The starting design was a helical minibinder of 64 residues, set against a glutathione S-transferase family protein from Pseudomonadota.

Target sequence: MSRTLYSGNRNASSWAFRAWLALREQNIEFDEIIVDIRRPQRWKNLSEIGQFSPPAAVPVLLDGESVIYDSSAIMEYANELGAGELLPKDLVLRAQARSFVAWQHSTFSRVCPCLSFESAFYKEKKQLTANEIKTANWVYSIWEAHLTKSTGAYLFGDFSLADIALVPSVLRLKSHCPVSKEFPLTRRWVQQLLQREYVQEWLNQAYALDPIYCEGYYSS

Starting binder sequence: KTRAELEARFAELLDEHRNYKALYPYGGNEELRKEITKETIIVAKKLEKLGGYNGPAVRAYLAQ

Structure prediction before any mutation:
Amino acid sequence: MSRTLYSGNRNASSWAFRAWLALREQNIEFDEIIVDIRRPQRWKNLSEIGQFSPPAAVPVLLDGESVIYDSSAIMEYANELGAGELLPKDLVLRAQARSFVAWQHSTFSRVCPCLSFESAFYKEKKQLTANEIKTANWVYSIWEAHLTKSTGAYLFGDFSLADIALVPSVLRLKSHCPVSKEFPLTRRWVQQLLQREYVQEWLNQAYALDPIYCEGYYSS
Amino acid sequence: KTRAELEARFAELLDEHRNYKALYPYGGNEELRKEITKETIIVAKKLEKLGGYNGPAVRAYLAQ
Repeated sequence: MSRTLYSGNRNASSWAFRAWLALREQNIEFDEIIVDIRRPQRWKNLSEIGQFSPPAAVPVLLDGESVIYDSSAIMEYANELGAGELLPKDLVLRAQARSFVAWQHSTFSRVCPCLSFESAFYKEKKQLTANEIKTANWVYSIWEAHLTKSTGAYLFGDFSLADIALVPSVLRLKSHCPVSKEFPLTRRWVQQLLQREYVQEWLNQAYALDPIYCEGYYSS
Repeated sequence: KTRAELEARFAELLDEHRNYKALYPYGGNEELRKEITKETIIVAKKLEKLGGYNGPAVRAYLAQ
């Protein structure tokens, strides 16, 4: 089996984190090449990725000669390699989990843009704006509503790609804006996500790296 | 940060805009483009606050 994941710096590449988690949680063996995506090195490094993967971005999974991009496709591929255990077996619930992954991609990954994935790993956090607090709490309320409907510990019952897709957004928001007591299911779910073995493995490696300071973070 | 340091940083950010366009000539990775633009505007505003001469590129980002 010849599988190679091209990922990114542990404290910078939230999209690689999602793909890596799906592979790890399914116990899929792979070699990993951690691409330095810090600027300015990223320009040469991603240009090299673009020679075999058209988006010129990470993550990219090579499975033999097959090139699979981007994060969402790799996550779905990992699920199929592991006999579909990272999605609900029920057709409708499985479609709803995928709807939530799509919503995460279009919305939750983009809210509070100054609260970048890199900044989740800063020892000193900036003071949040009123809009950032309001938006974070809005997101928590949405997660709470979905968890209220769930028949298990995770967004759609058992642990799924929907939970994996949200781990980086959870980290971005929770590290800056604690989950209020008015969202008790979200608080428990966040704790459960962050204590998972493979999440901890990535986070421990990310915290061991020198921080990547985003321009304007402390003045925003 | 001195004016010289901010000017060097601004020049680095202009290089990053050129690299972005070279790698994604038809668009894509819009979050990266927006990030570089935001950082460039931040540095342009810092240069404005210091006073002195600001070239046409700095002024263009200040006008946004």

All structures and binding effects described here came from computation, not measurement.

The binder's first two helices gathered around the target's Trp43, touching it through Glu16, Asn19, Tyr20, Leu23, Leu32 and Ile36. From the loop between them, Tyr24 hydrogen-bonded to the backbone of the target's Ala56. In a more charged region, the binder's Glu16 and Glu39 formed salt bridges with target Arg39, while its Arg9 paired with target Glu215. Each variant was made from the best design so far, the incumbent, and compared with it.

## Variant 1: E39S

In this model, E39S appeared to leave the binder far better at binding the target. In helix 2, Glu39 had paired with target Arg39 but also sat against the like-charged target Glu215. Serine hydrogen-bonded to that glutamate, and binder Glu12 picked up a salt bridge to the arginine. Trading repulsion for a hydrogen bond probably explained the gain, and this variant became the incumbent.

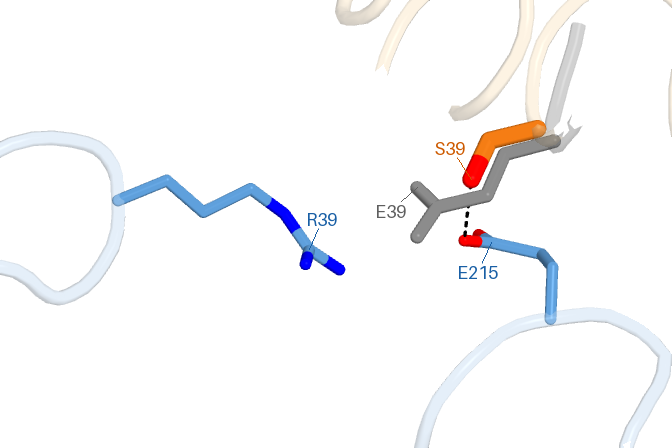
E39S is shown with the old side chain in gray, the new one in orange, and target Arg39 and Glu215 in blue. In every panel, a dashed line is a polar contact in that particular model; the text goes by what most predictions agree on, which may be fewer bonds.

## Variant 2: I36T

The I36T substitution decreased the binder's predicted affinity and was dropped. Ile36 had rested against target Trp43, whereas threonine hydrogen-bonded to target Arg39, which exchanged its salt bridge with binder Glu12 for one with Glu35. The polar contacts apparently did not repay the lost hydrophobic packing.

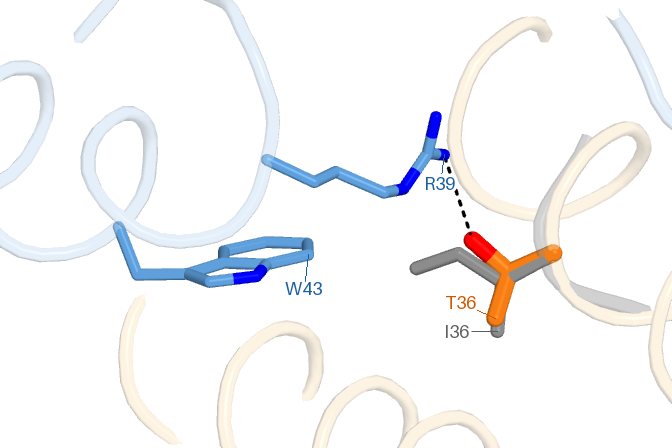
I36T is shown with target Arg39 and Trp43.

## Variant 3: Y24L+K38L

Given Y24L+K38L, the binder was expected to bind far worse, and the incumbent stayed. The variant could not be placed reliably on the target. Tyr24 had made a hydrogen bond to target Ala56 that a leucine side chain cannot supply, while Lys38 had only grazed target Pro113 and Cys114. The tyrosine was thus the likelier loss, although neither substitution was tried alone.

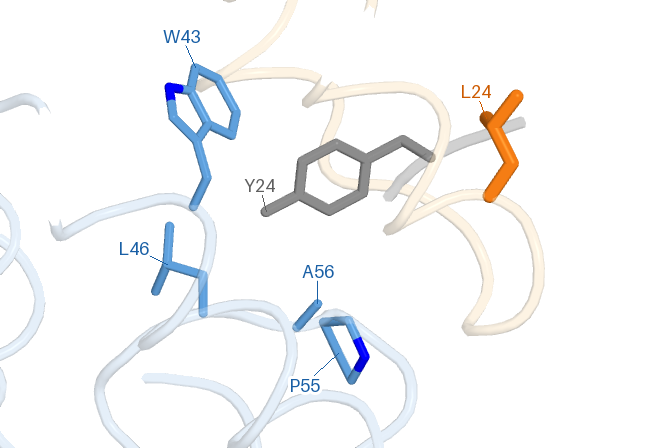
Y24L is shown with target Trp43, Leu46, Pro55 and Ala56.

## Variant 4: S39Y

In the model, S39Y left the binder worse at binding, so serine was retained. Tyrosine lay against target Cys214 and Glu215 but lacked serine's hydrogen bond to the latter, and binder Arg9 and Glu12 lost packing and a salt bridge, respectively, with target Arg39. The position seemed to suit a small hydrogen-bond donor.

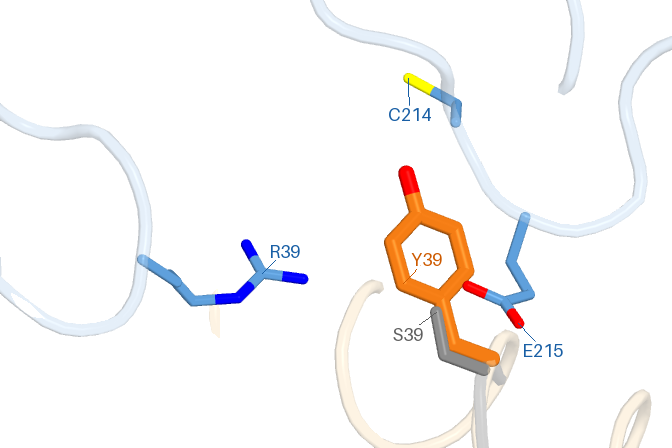
S39Y is shown with target Arg39, Cys214 and Glu215.

## Variant 5: I36Y

I36Y lowered the computed affinity and was set aside. Unlike isoleucine on target Trp43, tyrosine found no lasting contact. Binder Glu35 gained a salt bridge to target Arg42, while Glu12 lost its own to target Arg39. As with threonine, leaving the tryptophan was the plausible cost.

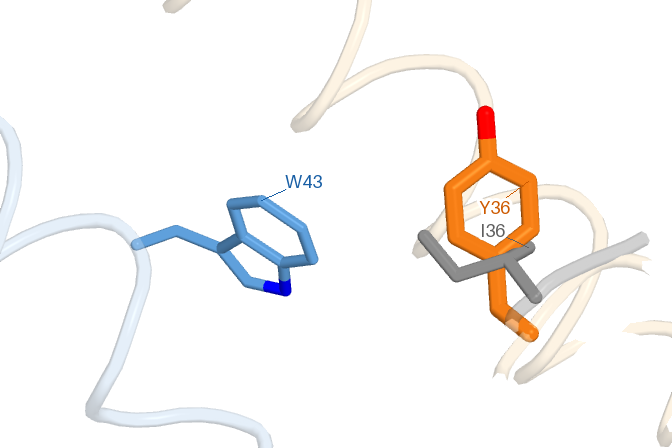
I36Y is shown with target Trp43.

## Variant 6: E16D

With E16D, the binder was predicted to bind better. In the incumbent, Glu16 of helix 1 had simply leaned on target Arg39 and Trp43. Aspartate kept that packing and added a salt bridge to the arginine and a hydrogen bond to the tryptophan, probably because its shorter side chain placed the carboxylate better. Binder Glu31 also met target Trp15, though Lys34 came near the like-charged target Arg110. E16D was carried forward.

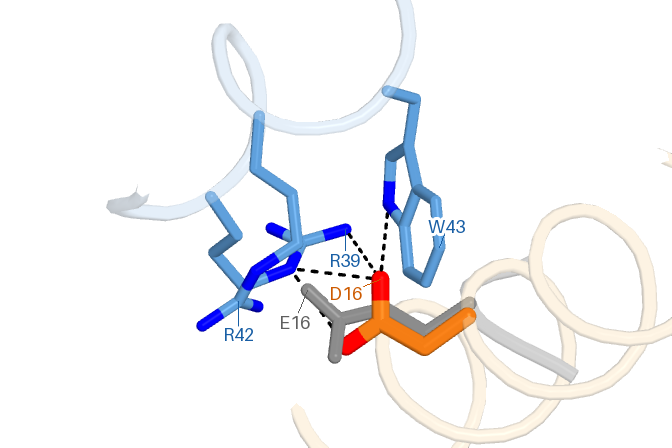
E16D is shown with target Arg39, Arg42 and Trp43.

## Variant 7: L32G

Modelling suggested that L32G made the binder far worse at binding, and it was rejected. Leu32 had nestled against target Arg42 and Trp43; with glycine, no dependable arrangement of the complex emerged. Glycine offers no side chain and favors helices poorly, so both packing and helix 2 may have suffered.

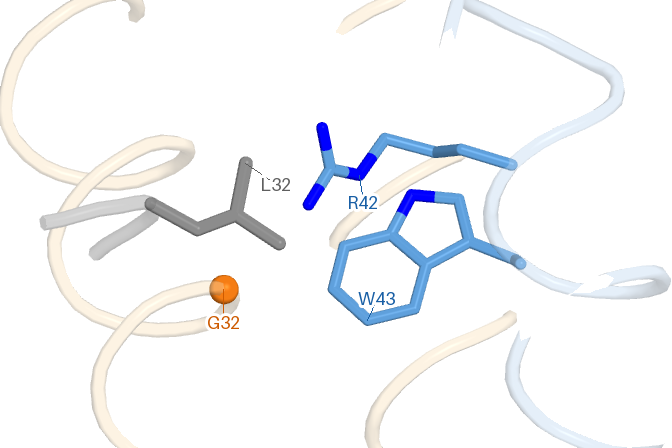
L32G is shown with target Arg42 and Trp43.

## Variant 8: E35M+G55V

E35M+G55V increased the predicted affinity, and both substitutions joined the incumbent. Glu35 in helix 2 had been close to target Glu118, whereas neutral methionine just brushed target Arg42. Position 55, in helix 3, had no stable target contact before or after. Relief of repulsion or an effect within the binder could have helped, but the two contributions were not separated.

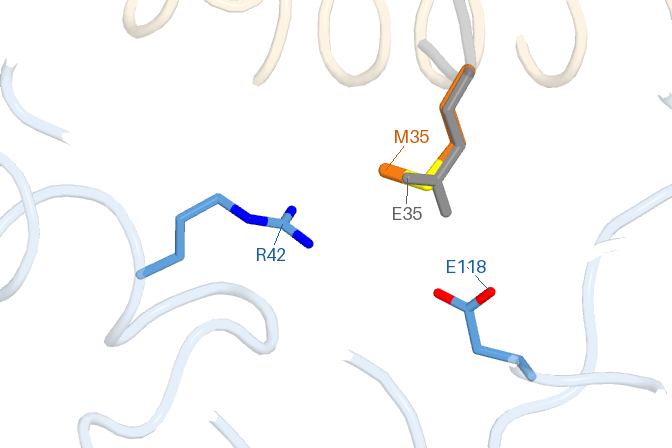
E35M is shown with target Arg42 and Glu118.

## Variant 9: D15N+N19T

Given D15N+N19T in helix 1, the binder was expected to bind worse, so neither was kept. Asn15 lacked the salt bridge that Asp15 had by then formed with target Arg39, and a backbone hydrogen bond between binder Glu12 and that arginine also disappeared. Thr19 touched target Trp43 as Asn19 had. This pointed toward the lost charge without proving it responsible.

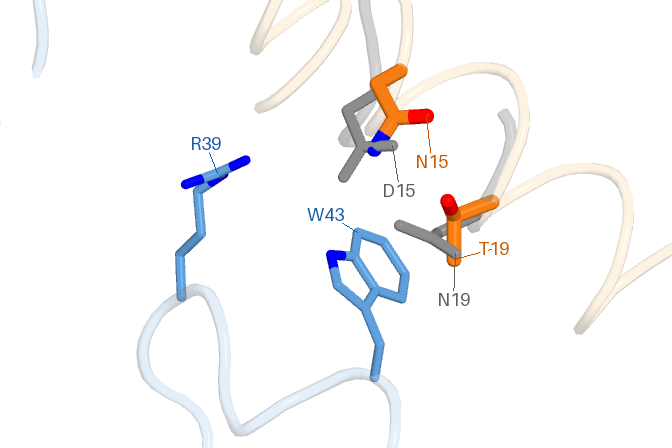
D15N+N19T is shown with target Arg39 and Trp43.

## Variant 10: I42V

In this model, I42V appeared to leave binding about the same, and the incumbent stood. Valine, like isoleucine, sat against target Glu215 and Gly216, suggesting that the extra carbon at this helix 2 position mattered little.

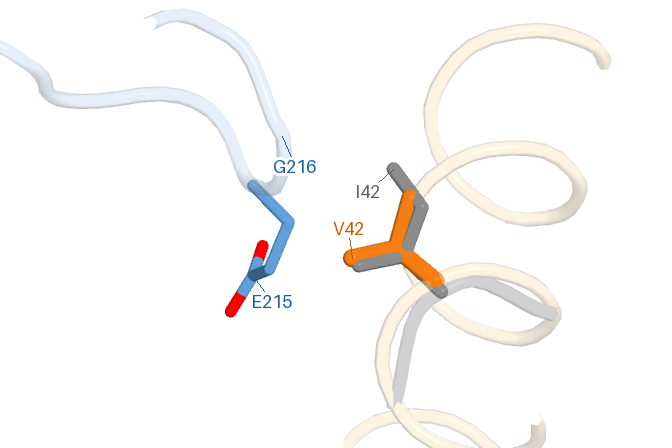
I42V is shown with target Glu215 and Gly216.

## Variant 11: K38H+I42V

K38H+I42V did not appreciably alter the computed affinity and was not adopted. Lys38 had skimmed target Pro113, Cys114 and Glu215; histidine hydrogen-bonded to that glutamate's backbone, and Val42 preserved isoleucine's contacts. The new bond brought no evident benefit, perhaps because it merely replaced one to water.

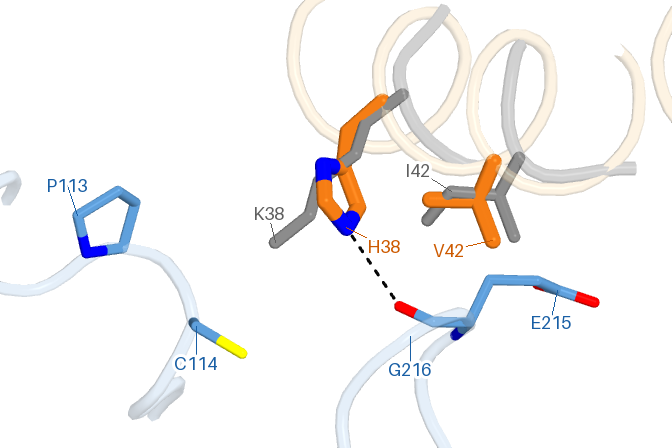
K38H+I42V is shown with target Pro113, Cys114, Glu215 and Gly216.

## Variant 12: K34E

With K34E, the binder was predicted to bind much as before, so Lys34 stayed in helix 2. The reversal turned a like-charge approach to target Arg110 into a salt bridge. That looked favorable, and the contacts did not explain the flat result.

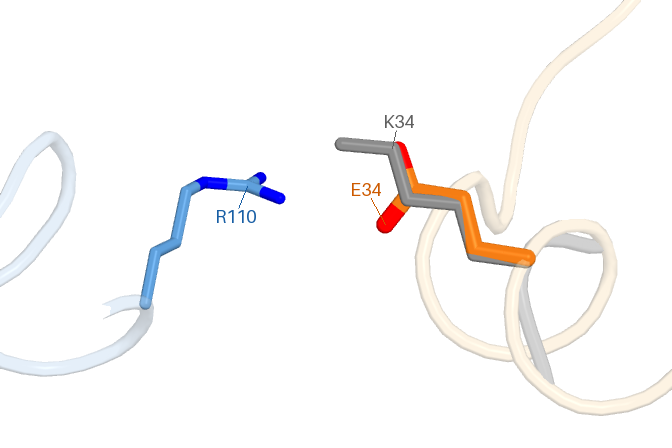
K34E is shown with target Arg110.

## Variant 13: Y20I+L32F

As modelled, Y20I+L32F left the binder worse at binding and was discarded. Ile20 still met target Trp43, and Phe32 still met target Arg42 and Trp43, but binder Ile36 lost its hold on the tryptophan. Reshaping its neighbors may have displaced it, though either substitution could have been responsible.

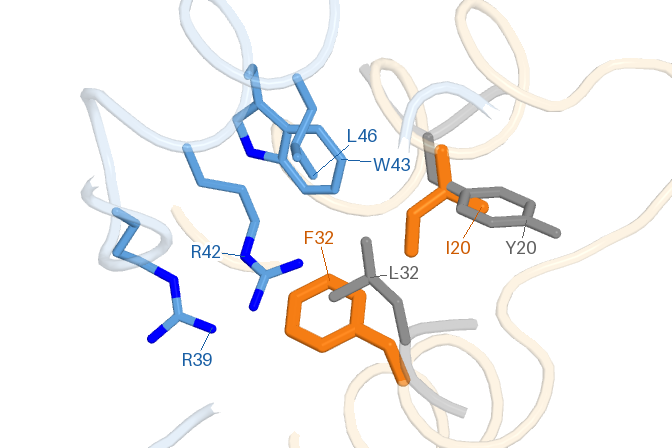
Y20I+L32F is shown with target Arg39, Arg42, Trp43 and Leu46.

## Variant 14: Y20F

Y20F left the predicted affinity essentially unchanged and was not carried forward. Phenylalanine reached from helix 1 to target Trp43 as tyrosine had, so the hydroxyl seemed dispensable.

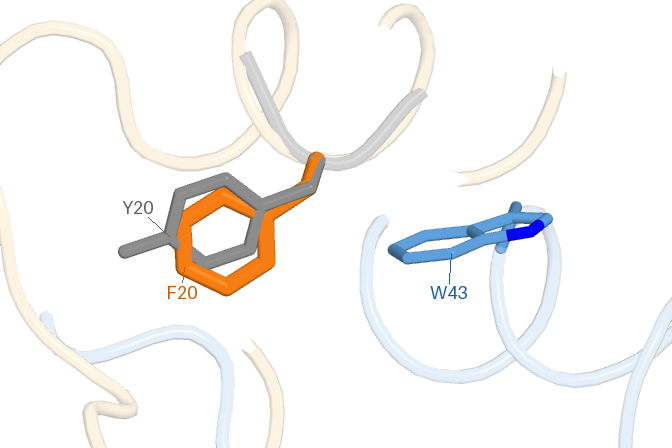
Y20F is shown with target Trp43.

## Variant 15: K38Y+I42V

Given K38Y+I42V, the binder was expected to bind about equally well, and the incumbent remained. Like lysine, Tyr38 made only glancing contact, here with target Cys114 and Glu215, while Val42 again kept isoleucine's packing. Position 38 appeared to be a tolerant edge of the interface.

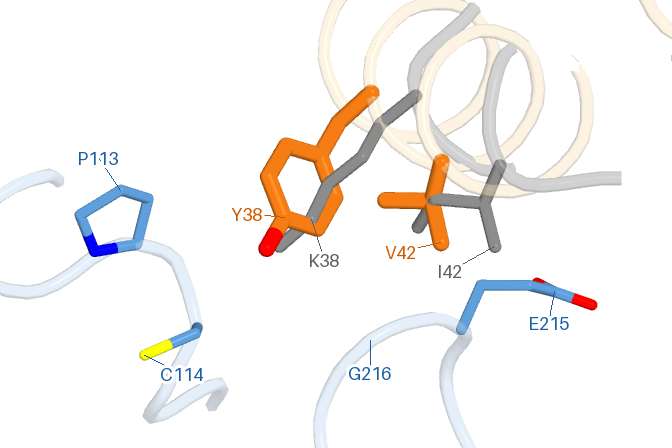
K38Y+I42V is shown with target Pro113, Cys114, Glu215 and Gly216.

## Variant 16: R9T

In the model, R9T made binding worse, so Arg9 was kept in helix 1. Although near target Arg39, it had formed a salt bridge with target Glu215, which threonine scarcely reached. Binder Ser39 also lost its hydrogen bond to that glutamate. The binder's Lys1 and Lys46 paired with it instead, apparently without making up the difference.

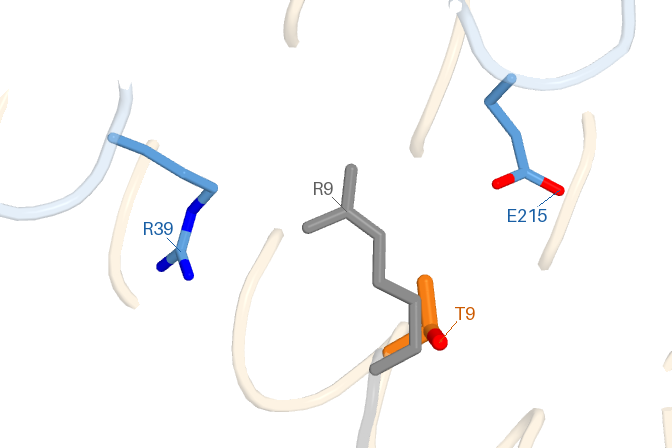
R9T is shown with target Arg39 and Glu215.

## Variant 17: N29Y+S39K

N29Y+S39K sharply decreased the predicted affinity and was rejected. The loop residue Asn29 had lightly touched target Leu46, Ala56 and Ala57, while Ser39 had hydrogen-bonded to target Glu215. The variant's placement was too uncertain to read new contacts. A long lysine fitting poorly would agree with the glutamate and tyrosine results at binder position 39, but N29Y could also have contributed.

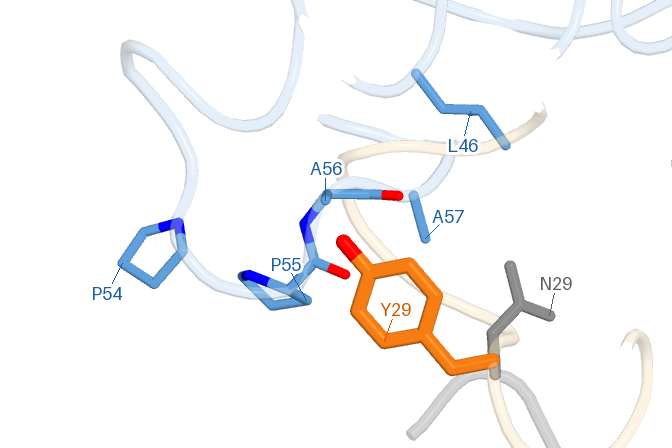
N29Y is shown overlaid on the incumbent's pose, with target Leu46, Pro54, Pro55, Ala56 and Ala57.

## Variant 18: V58I

With V58I, the binder was predicted to bind about the same, and valine stayed. Neither side chain at this helix 3 position made sustained contact with the target, consistent with a conservative change outside the interface.

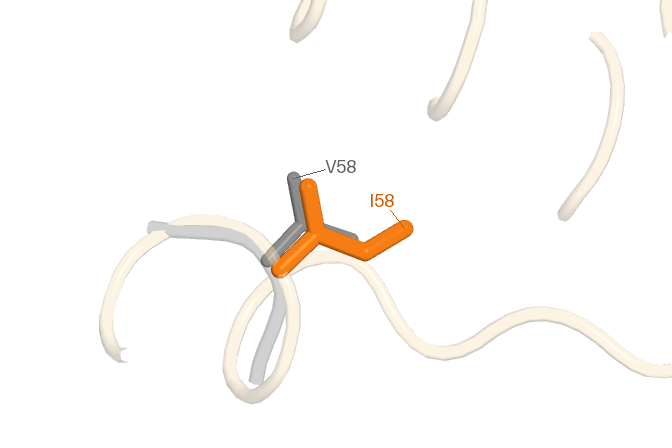
V58I is shown with no target residue near enough to draw.

## The best design and what the target favored

The best design was variant 8, which carried E16D+E35M+E39S+G55V. It was predicted to bind far better than the start, and its interface was modelled with confidence.

Final binder sequence: KTRAELEARFAELLDDHRNYKALYPYGGNEELRKMITKSTIIVAKKLEKLGGYNVPAVRAYLAQ

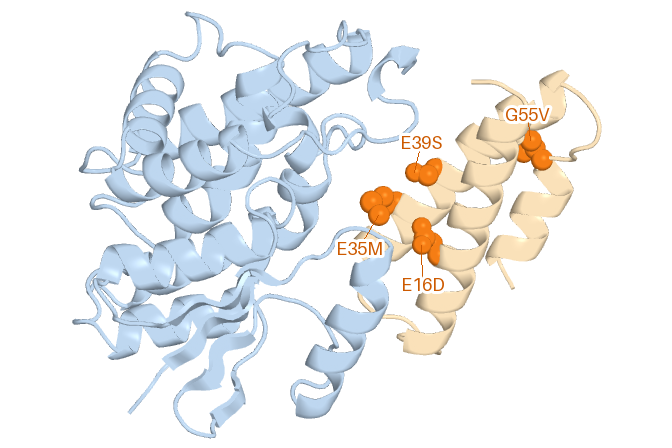
The whole final complex is shown with the target in pale blue, the binder in pale orange, and side chains that differ from the start as orange spheres.

The predictions favored a snug hydrophobic surround for target Trp43, built from binder Leu32, Ile36 and either tyrosine or phenylalanine at position 20, with Tyr24 reaching the backbone of target Ala56. Target Arg39 was best met by the acidic Glu12, Asp15 and Asp16 of binder helix 1, with aspartate preferred over glutamate at 16. Target Glu215 was best served by a salt bridge from binder Arg9 and a hydrogen bond from the small, neutral Ser39. Binder Met35 and Val55 were favored as a pair, while positions 34, 38, 42 and 58 accepted alternatives without gain.

The predictions argued against acidic or bulky side chains at binder position 39, against shortening Arg9, and against giving up packing on target Trp43, even for a new polar contact. On the weaker evidence of paired substitutions, they also discouraged removing the binder's Tyr24 or the charge of its Asp15.